# Fitting a nanobody to heart fatty acid-binding protein

An exposed phenylalanine near the start of a helix marks this site on mouse heart fatty acid-binding protein, which carries fatty acids inside cells. A nanobody meets the helix and nearby loops with its framework and all three CDR loops.

Target sequence: ADAFVGTWKLVDSKNFDDYMKSLGVGFATRQVASMTKPTTIIEKNGDTITIKTQSTFKNTEINFQLGIEFDEVTADDRKVKSLVTLDGGKLIHVQKWNGQETTLTRELVDGKLILTLTHGSVVSTRTYEKEA

Starting nanobody: EVQLVESGGGLVQPGGSLTLSCAASGSGITILEMAWYRQAPGKKRELVAGIPADDFIFYMDSVKGRFTISRDNAKNSVYLQMNSLRAEDTAVYYCTANIRIRGEPRPHDYWGQGTLVTVSS

Co-folded model of the target and the binder:
Amino acid sequence: ADAFVGTWKLVDSKNFDDYMKSLGVGFATRQVASMTKPTTIIEKNGDTITIKTQSTFKNTEINFQLGIEFDEVTADDRKVKSLVTLDGGKLIHVQKWNGQETTLTRELVDGKLILTLTHGSVVSTRTYEKEA
Amino acid sequence: EVQLVESGGGLVQPGGSLTLSCAASGSGITILEMAWYRQAPGKKRELVAGIPADDFIFYMDSVKGRFTISRDNAKNSVYLQMNSLRAEDTAVYYCTANIRIRGEPRPHDYWGQGTLVTVSS
Repeated sequence: ADAFVGTWKLVDSKNFDDYMKSLGVGFATRQVASMTKPTTIIEKNGDTITIKTQSTFKNTEINFQLGIEFDEVTADDRKVKSLVTLDGGKLIHVQKWNGQETTLTRELVDGKLILTLTHGSVVSTRTYEKEA
Repeated sequence: EVQLVESGGGLVQPGGSLTLSCAASGSGITILEMAWYRQAPGKKRELVAGIPADDFIFYMDSVKGRFTISRDNAKNSVYLQMNSLRAEDTAVYYCTANIRIRGEPRPHDYWGQGTLVTVSS
């Protein structure tokens, strides 16, 4: 988990509009979000991991321990139960609500942070580079 | 069933003003987002202004400072005050809303029929 620590800036995004649409995110919000290049800050203090996503559009912050379910309100205002695990070097974040689920998988590939967003058959890939 | 009805379009001289209104109706609806789009002949539909959350309002660059979007949640309505109108603002203006209907698993986007704004001498 220590390898994920850092400040990461979005540099590429594929299929994010379809992912957001599959979650019911409104058209205007999807357009604004698609033009936004957020910064993701990942911190670790003991067993607690913090992931902050910051942009001119919206800011979010989650604090969790691996393997311990927690409540999360997402950027698109879903109230979900979240569980984050580390499996095969990947940080796997599952959100569950109303009988549905979506998975946010973070992995490091060639020094870049790859965020893979999966909801049903819809997959989005967002690539971040370390800023400092 | 959900309906969005726009009003307030018309012919106006350059430099003039118009107020567009849009009301959403339907049983068991919760409105999560309202926005205005426009489409000029031969151009793609474009976002003009949106109000997805109480604290965040967005505008396209070319209308910033001239247009003001507002929302009346009690009336399920959104308004677009358009000042200092220019010929290039001529378009059909569409109201859109992201609406959850009670009992449905996720919200959906809905569109009005459009109201024509013509800015001409």

Residues are numbered sequentially along each chain, not by an antibody scheme. All structures and effects described here come from a structural model, so they are plausible predictions that remain untested.

That phenylalanine, target F27, rests against the nanobody's Y37, D109 and W111. Each candidate mutates the nanobody and is compared with the parent sequence, meaning the best design up to that point.

## P105→H

A note on P105→H in CDR3: predicted binding stays put. Proline only grazes target Q100, whereas histidine packs against it and adds a backbone hydrogen bond. The nanobody's neighbouring R106 also rearranges its contacts, with no net benefit, so proline stays.

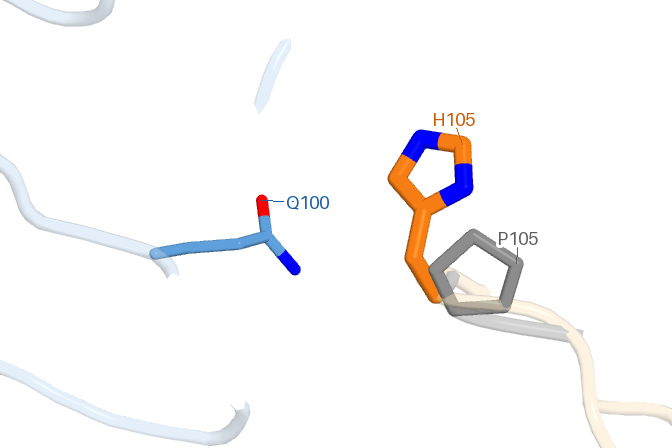
P105→H beside target Q100, with the old side chain in gray, the new one in orange and the target in blue. Throughout, dashed lines are the polar contacts of just the one model drawn; a bond that most other predictions lack is treated as absent in the text.

## F58→I

With F58→I in CDR2, modelled binding suffers. The ring lies against target A28 and V32, but isoleucine reaches only V32, and the nanobody's Y37 also loses touch with A28. Poorer coverage of this helix face probably explains the cost, and the mutation is dropped.

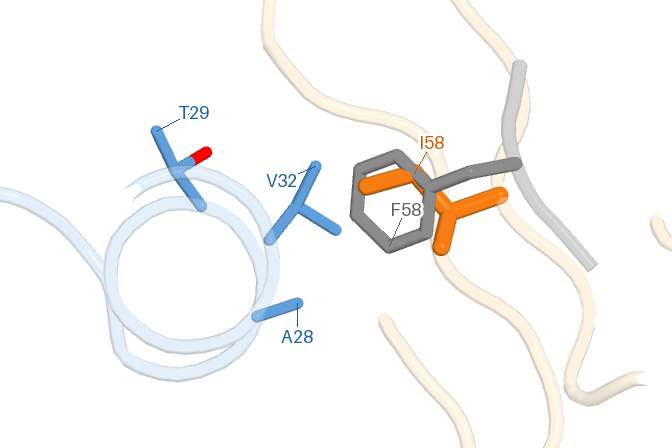
F58→I with target A28, T29 and V32.

## P52→L

Predicted affinity following P52→L in CDR2 turns out higher. Proline scarcely reaches target T29, while leucine settles against target A28, V32 and F57. A longer hydrophobic side chain seems to fill the space between helix and loop, burying nonpolar surface. This candidate becomes the parent sequence.

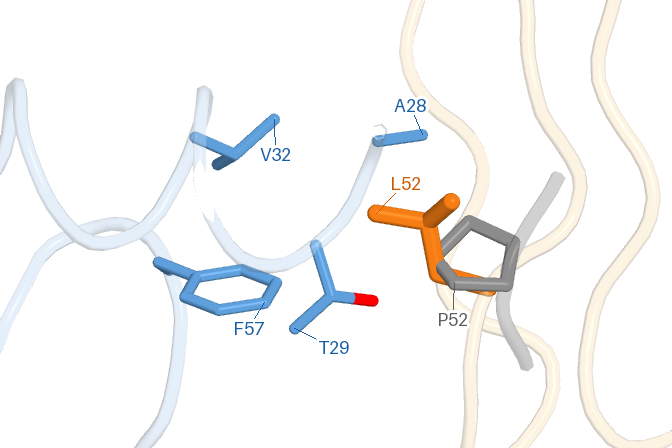
P52→L with target A28, T29, V32 and F57.

## L52→H

For L52→H, computed binding holds steady. Histidine gives up leucine's hydrophobic contacts, but it leans on target T29 and hydrogen-bonds to both T29 and target K58. These polar interactions may compensate for the lost packing. Leucine is retained.

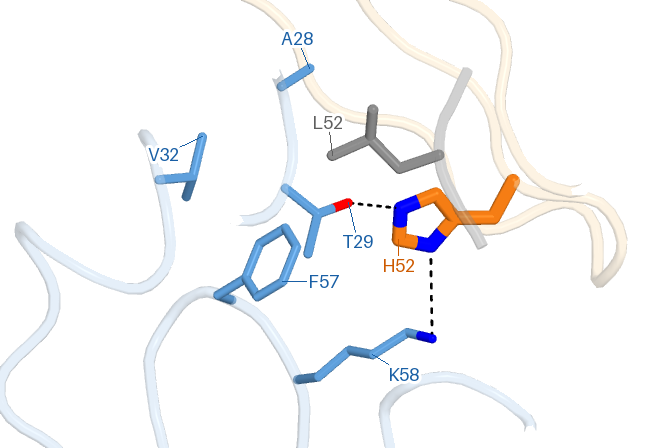
L52→H with target A28, T29, V32, F57 and K58.

## L32→F

As for L32→F in CDR1, predicted binding is unaffected. Neither side chain makes lasting contact with the target, so the added ring presumably has nothing to grip. The parent sequence stands.

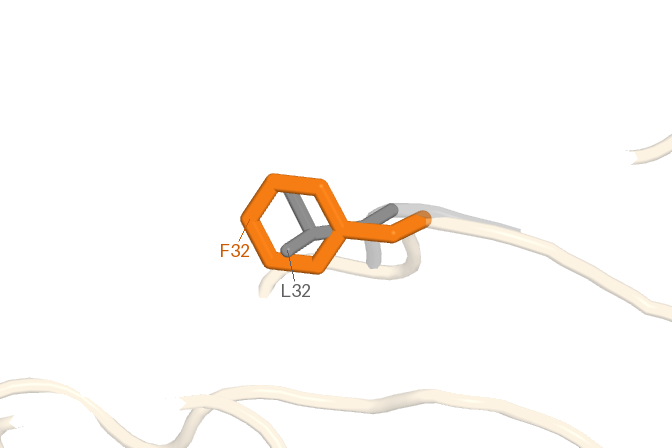
L32→F, with no target residue near enough to be drawn.

## D54→G and P107→G

Modelled affinity after D54→G in CDR2 and P107→G in CDR3 is unchanged. D54 forms a salt bridge with target K58 but sits near the like charge of target D77. Glycine removes both attraction and repulsion, and its backbone hydrogen-bonds to D77. Meanwhile, G107 loses most of proline's contact with target G24. Gains and losses may cancel, though this pair cannot separate them. Neither mutation is kept here.

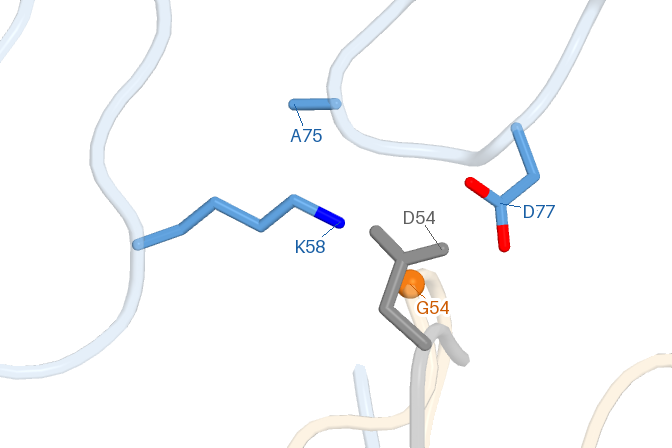
D54→G with target K58, A75 and D77.

## D109→K

A note on D109→K in CDR3: predicted binding goes down. Aspartate packs against target G26 and F27, accepts a hydrogen bond from the F27 backbone and pairs with target R30. Lysine keeps only the F27 packing. The pose shifts, and the nanobody's Y37 loses its hold on target F27 and Q31. A positive charge appears ill suited to a spot beside an arginine and the start of a helix, so aspartate stays.

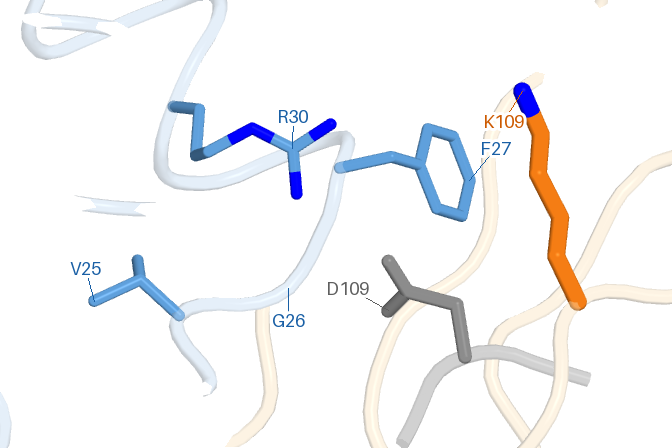
D109→K with target V25, G26, F27 and R30.

## A53→V

With A53→V in CDR2, computed binding improves. Alanine merely brushes target T29 and K58, whereas valine rests against target D76. The extra methyl groups likely fill a gap, outweighing a lost contact between the nanobody's L52 and target F57. V53 joins L52 in the parent sequence.

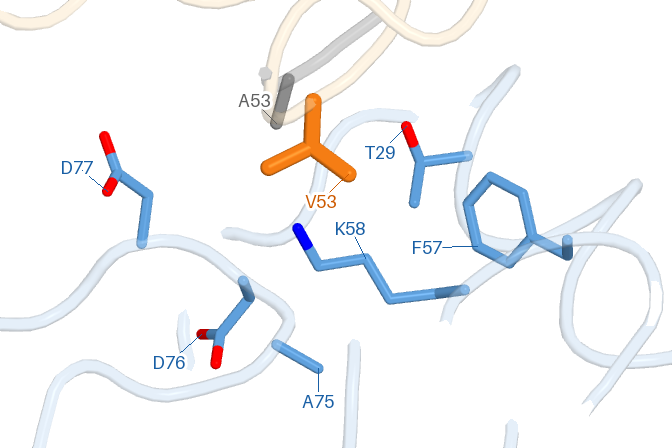
A53→V with target T29, F57, K58, A75, D76 and D77.

## F58→V

Expected affinity following F58→V turns out unchanged. In this parent sequence the ring packs only against target V32, and valine makes no steady contact. Why is shrinking it tolerated when isoleucine was costly? Perhaps the nanobody's L52, which now covers target A28 and V32, has made the ring dispensable. With no gain, the candidate is set aside.

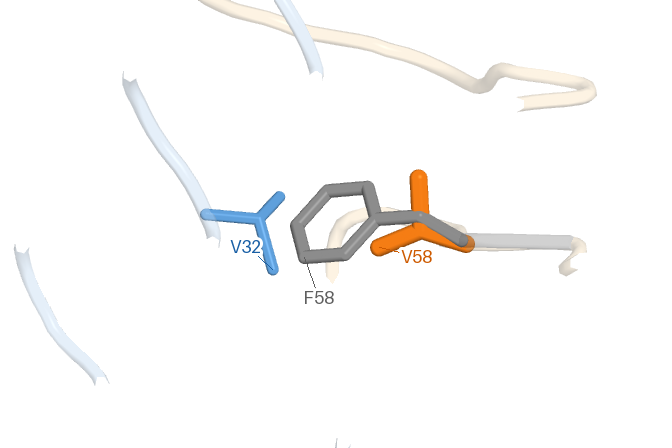
F58→V with target V32.

## D54→G and F58→V

For D54→G together with F58→V, predicted binding goes up. Glycine gives up the salt bridge to target K58, and valine gives up the packing against target V32. The nanobody's E33 gains a hydrogen bond to the backbone of target T29, but the contacts do not readily explain the improvement.

F58→V alone is neutral on the same parent sequence, so glycine appears to help when valine is present. Whether it would help alone is unknown. Both mutations are carried forward.

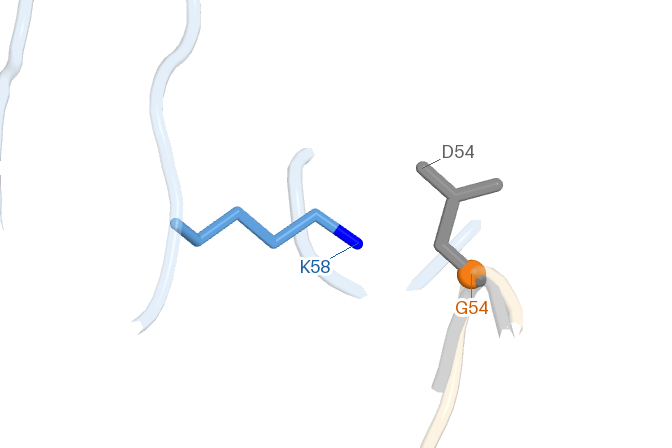
D54→G with target K58.

## P105→L

On the matter of P105→L, modelled binding is unaffected. Leucine preserves the backbone hydrogen bond that proline now makes to target Q100 and adds packing against it. As with histidine, more contact there seems to be worth little, and proline remains.

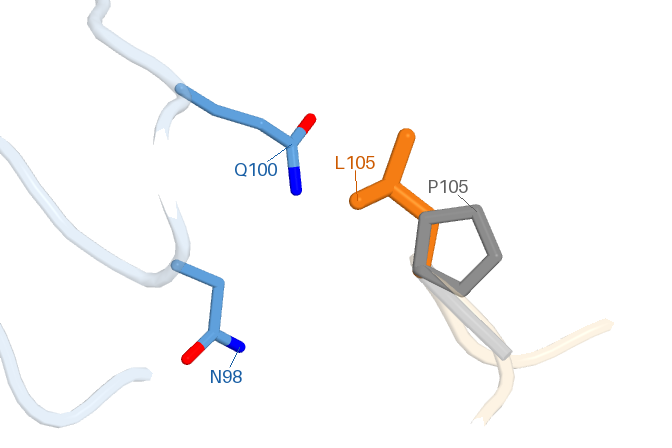
P105→L with target N98 and Q100.

## L32→F and V53→I

Computed affinity after L32→F and V53→I comes out about the same. Either residue at position 32 only skims target D77. Isoleucine retains valine's current packing against target T29 and D76 and extends to D77, while its backbone hydrogen bond moves from target K58 to T29. Valine may already fill the useful space. Neither mutation is adopted.

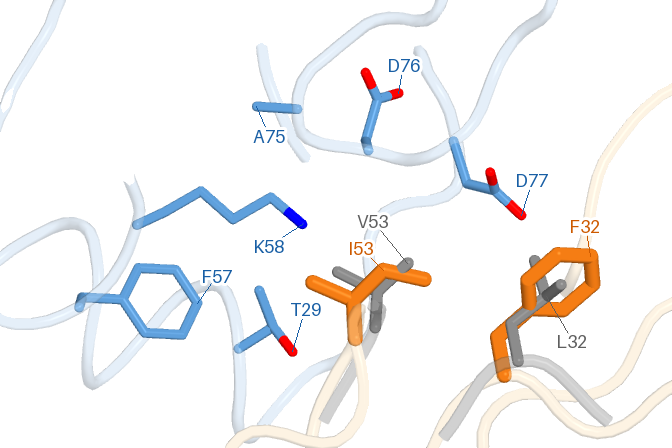
V53→I and L32→F with target T29, F57, K58, A75, D76 and D77.

## E33→S

A note on E33→S in CDR1: predicted binding goes down slightly. Glutamate lies against target G26 and A28, hydrogen-bonding to the backbone of A28 and to both backbone and side chain of target T29. Serine hardly reaches T29. The penalty is small for so much lost contact, possibly because burying a charge carries its own cost. Glutamate is kept.

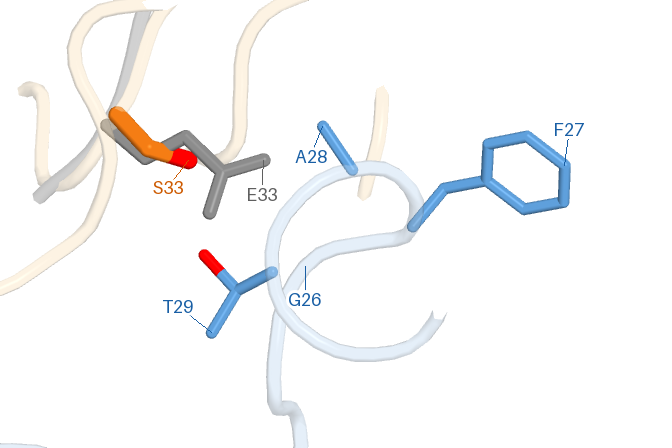
E33→S with target G26, F27, A28 and T29.

## R106→F

As for R106→F in CDR3, expected binding is unaffected. Arginine hydrogen-bonds to the backbone of target S22 and touches target G24. Phenylalanine instead nestles among target L23, W97, Q100 and H119. The broader packing apparently only replaces what is lost, so the parent sequence stands.

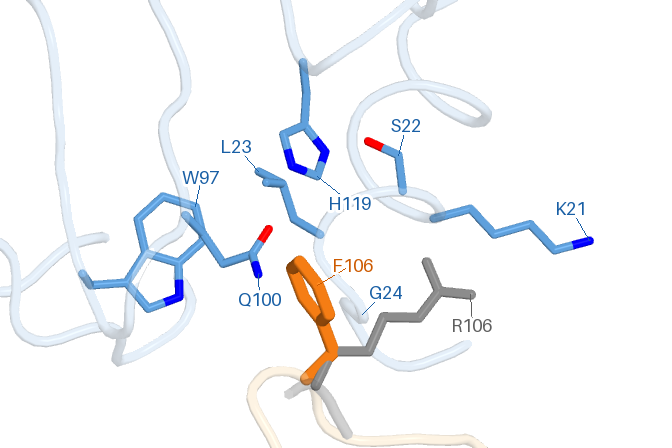
R106→F with target K21, S22, L23, G24, W97, Q100 and H119.

## R106→L and H108→E

Predicted affinity following R106→L and H108→E, both in CDR3, turns out unchanged. Leucine trades arginine's contacts for packing against target L23 and Q100, while neither residue at position 108 steadily engages the target. This looks like another even exchange, and neither mutation is kept.

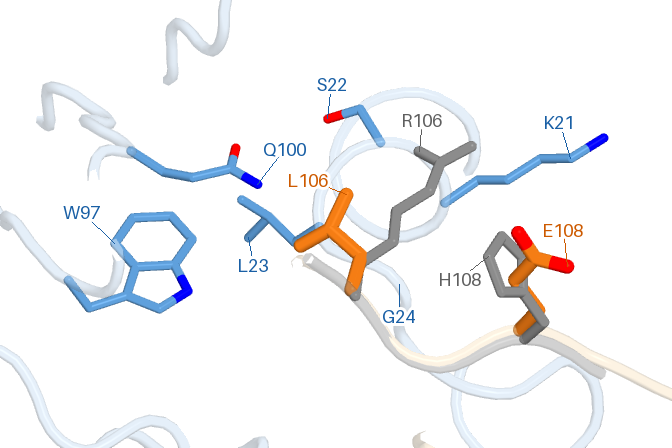
R106→L and H108→E with target K21, S22, L23, G24, W97 and Q100.

## R106→K

For R106→K, modelled binding stays put. Lysine keeps the positive charge and the contact with target G24 but loses the hydrogen bond to target S22. Since aromatic, aliphatic and basic residues all fare alike, this position seems permissive. Arginine remains.

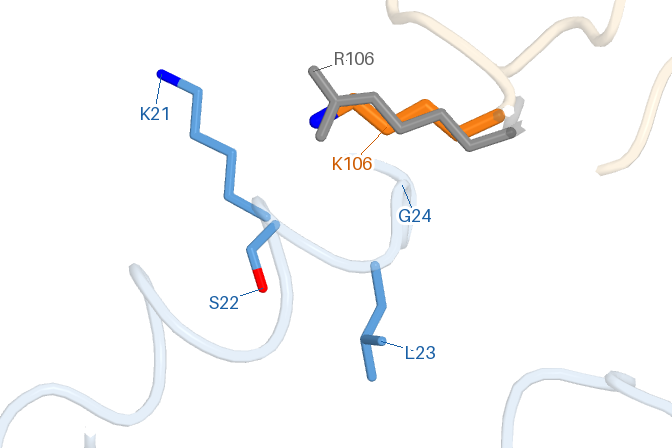
R106→K with target K21, S22, L23 and G24.

## L52→V

With L52→V, predicted binding suffers. Valine still touches target A28 and F57 and picks up T29, but it no longer reaches target V32. It probably falls short because it offers neither leucine's reach nor histidine's compensating hydrogen bonds. Leucine stays.

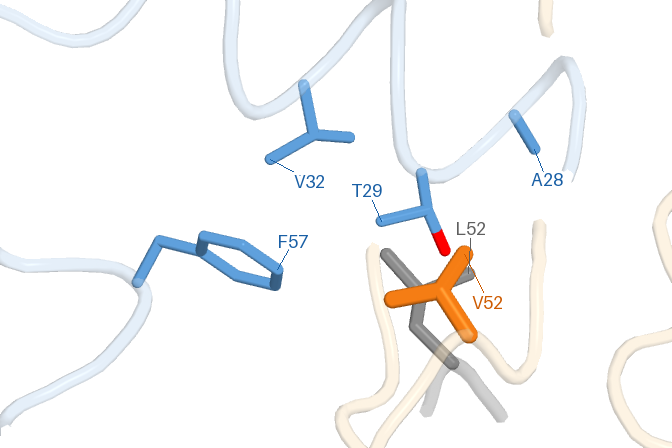
L52→V with target A28, T29, V32 and F57.

## The resulting design

The best design overall carries P52→L, A53→V, D54→G and F58→V, all in CDR2. It is predicted to bind far better than the starting nanobody.

Final sequence: EVQLVESGGGLVQPGGSLTLSCAASGSGITILEMAWYRQAPGKKRELVAGILVGDFIVYMDSVKGRFTISRDNAKNSVYLQMNSLRAEDTAVYYCTANIRIRGEPRPHDYWGQGTLVTVSS

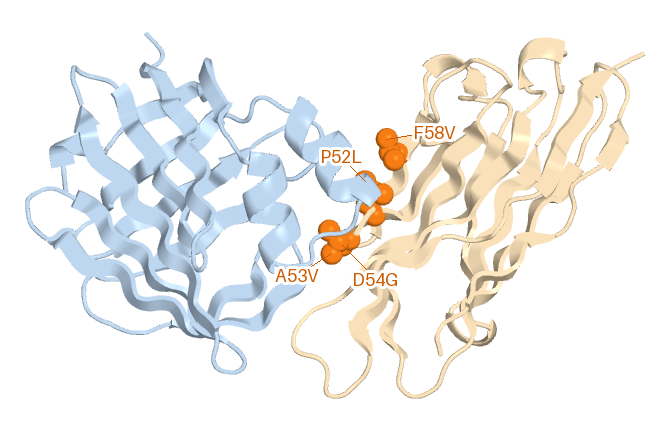
The whole final complex, with the target in pale blue, the nanobody in pale orange and the side chains that differ from the start as orange spheres.

## What this target wants from a binder

The predictions favor acidic side chains where the target's helix begins. The nanobody's D109 engages the backbone of target F27 and the charge of R30, while its E33 hydrogen-bonds to target A28 and T29. Framework aromatics Y37 and W111 flank target F27, nanobody F56 meets target F57, and nanobody N98 bonds to the backbone of target G24, although no candidate tests these supporting positions.

In CDR2, the predictions favor a side chain with reach at 52, either leucine for packing or histidine for hydrogen bonds, and a branched hydrophobic residue such as valine at 53. Glycine at 54 is favored in combination with valine at 58. Positions 32, 105 and 106 tolerate the substitutions tried without rewarding them.

The changes to avoid, by these predictions, are a positive charge at 109, a short side chain at 52 and, more mildly, serine at 33. Removing the ring at 58 also looks risky until another residue covers target A28 and V32.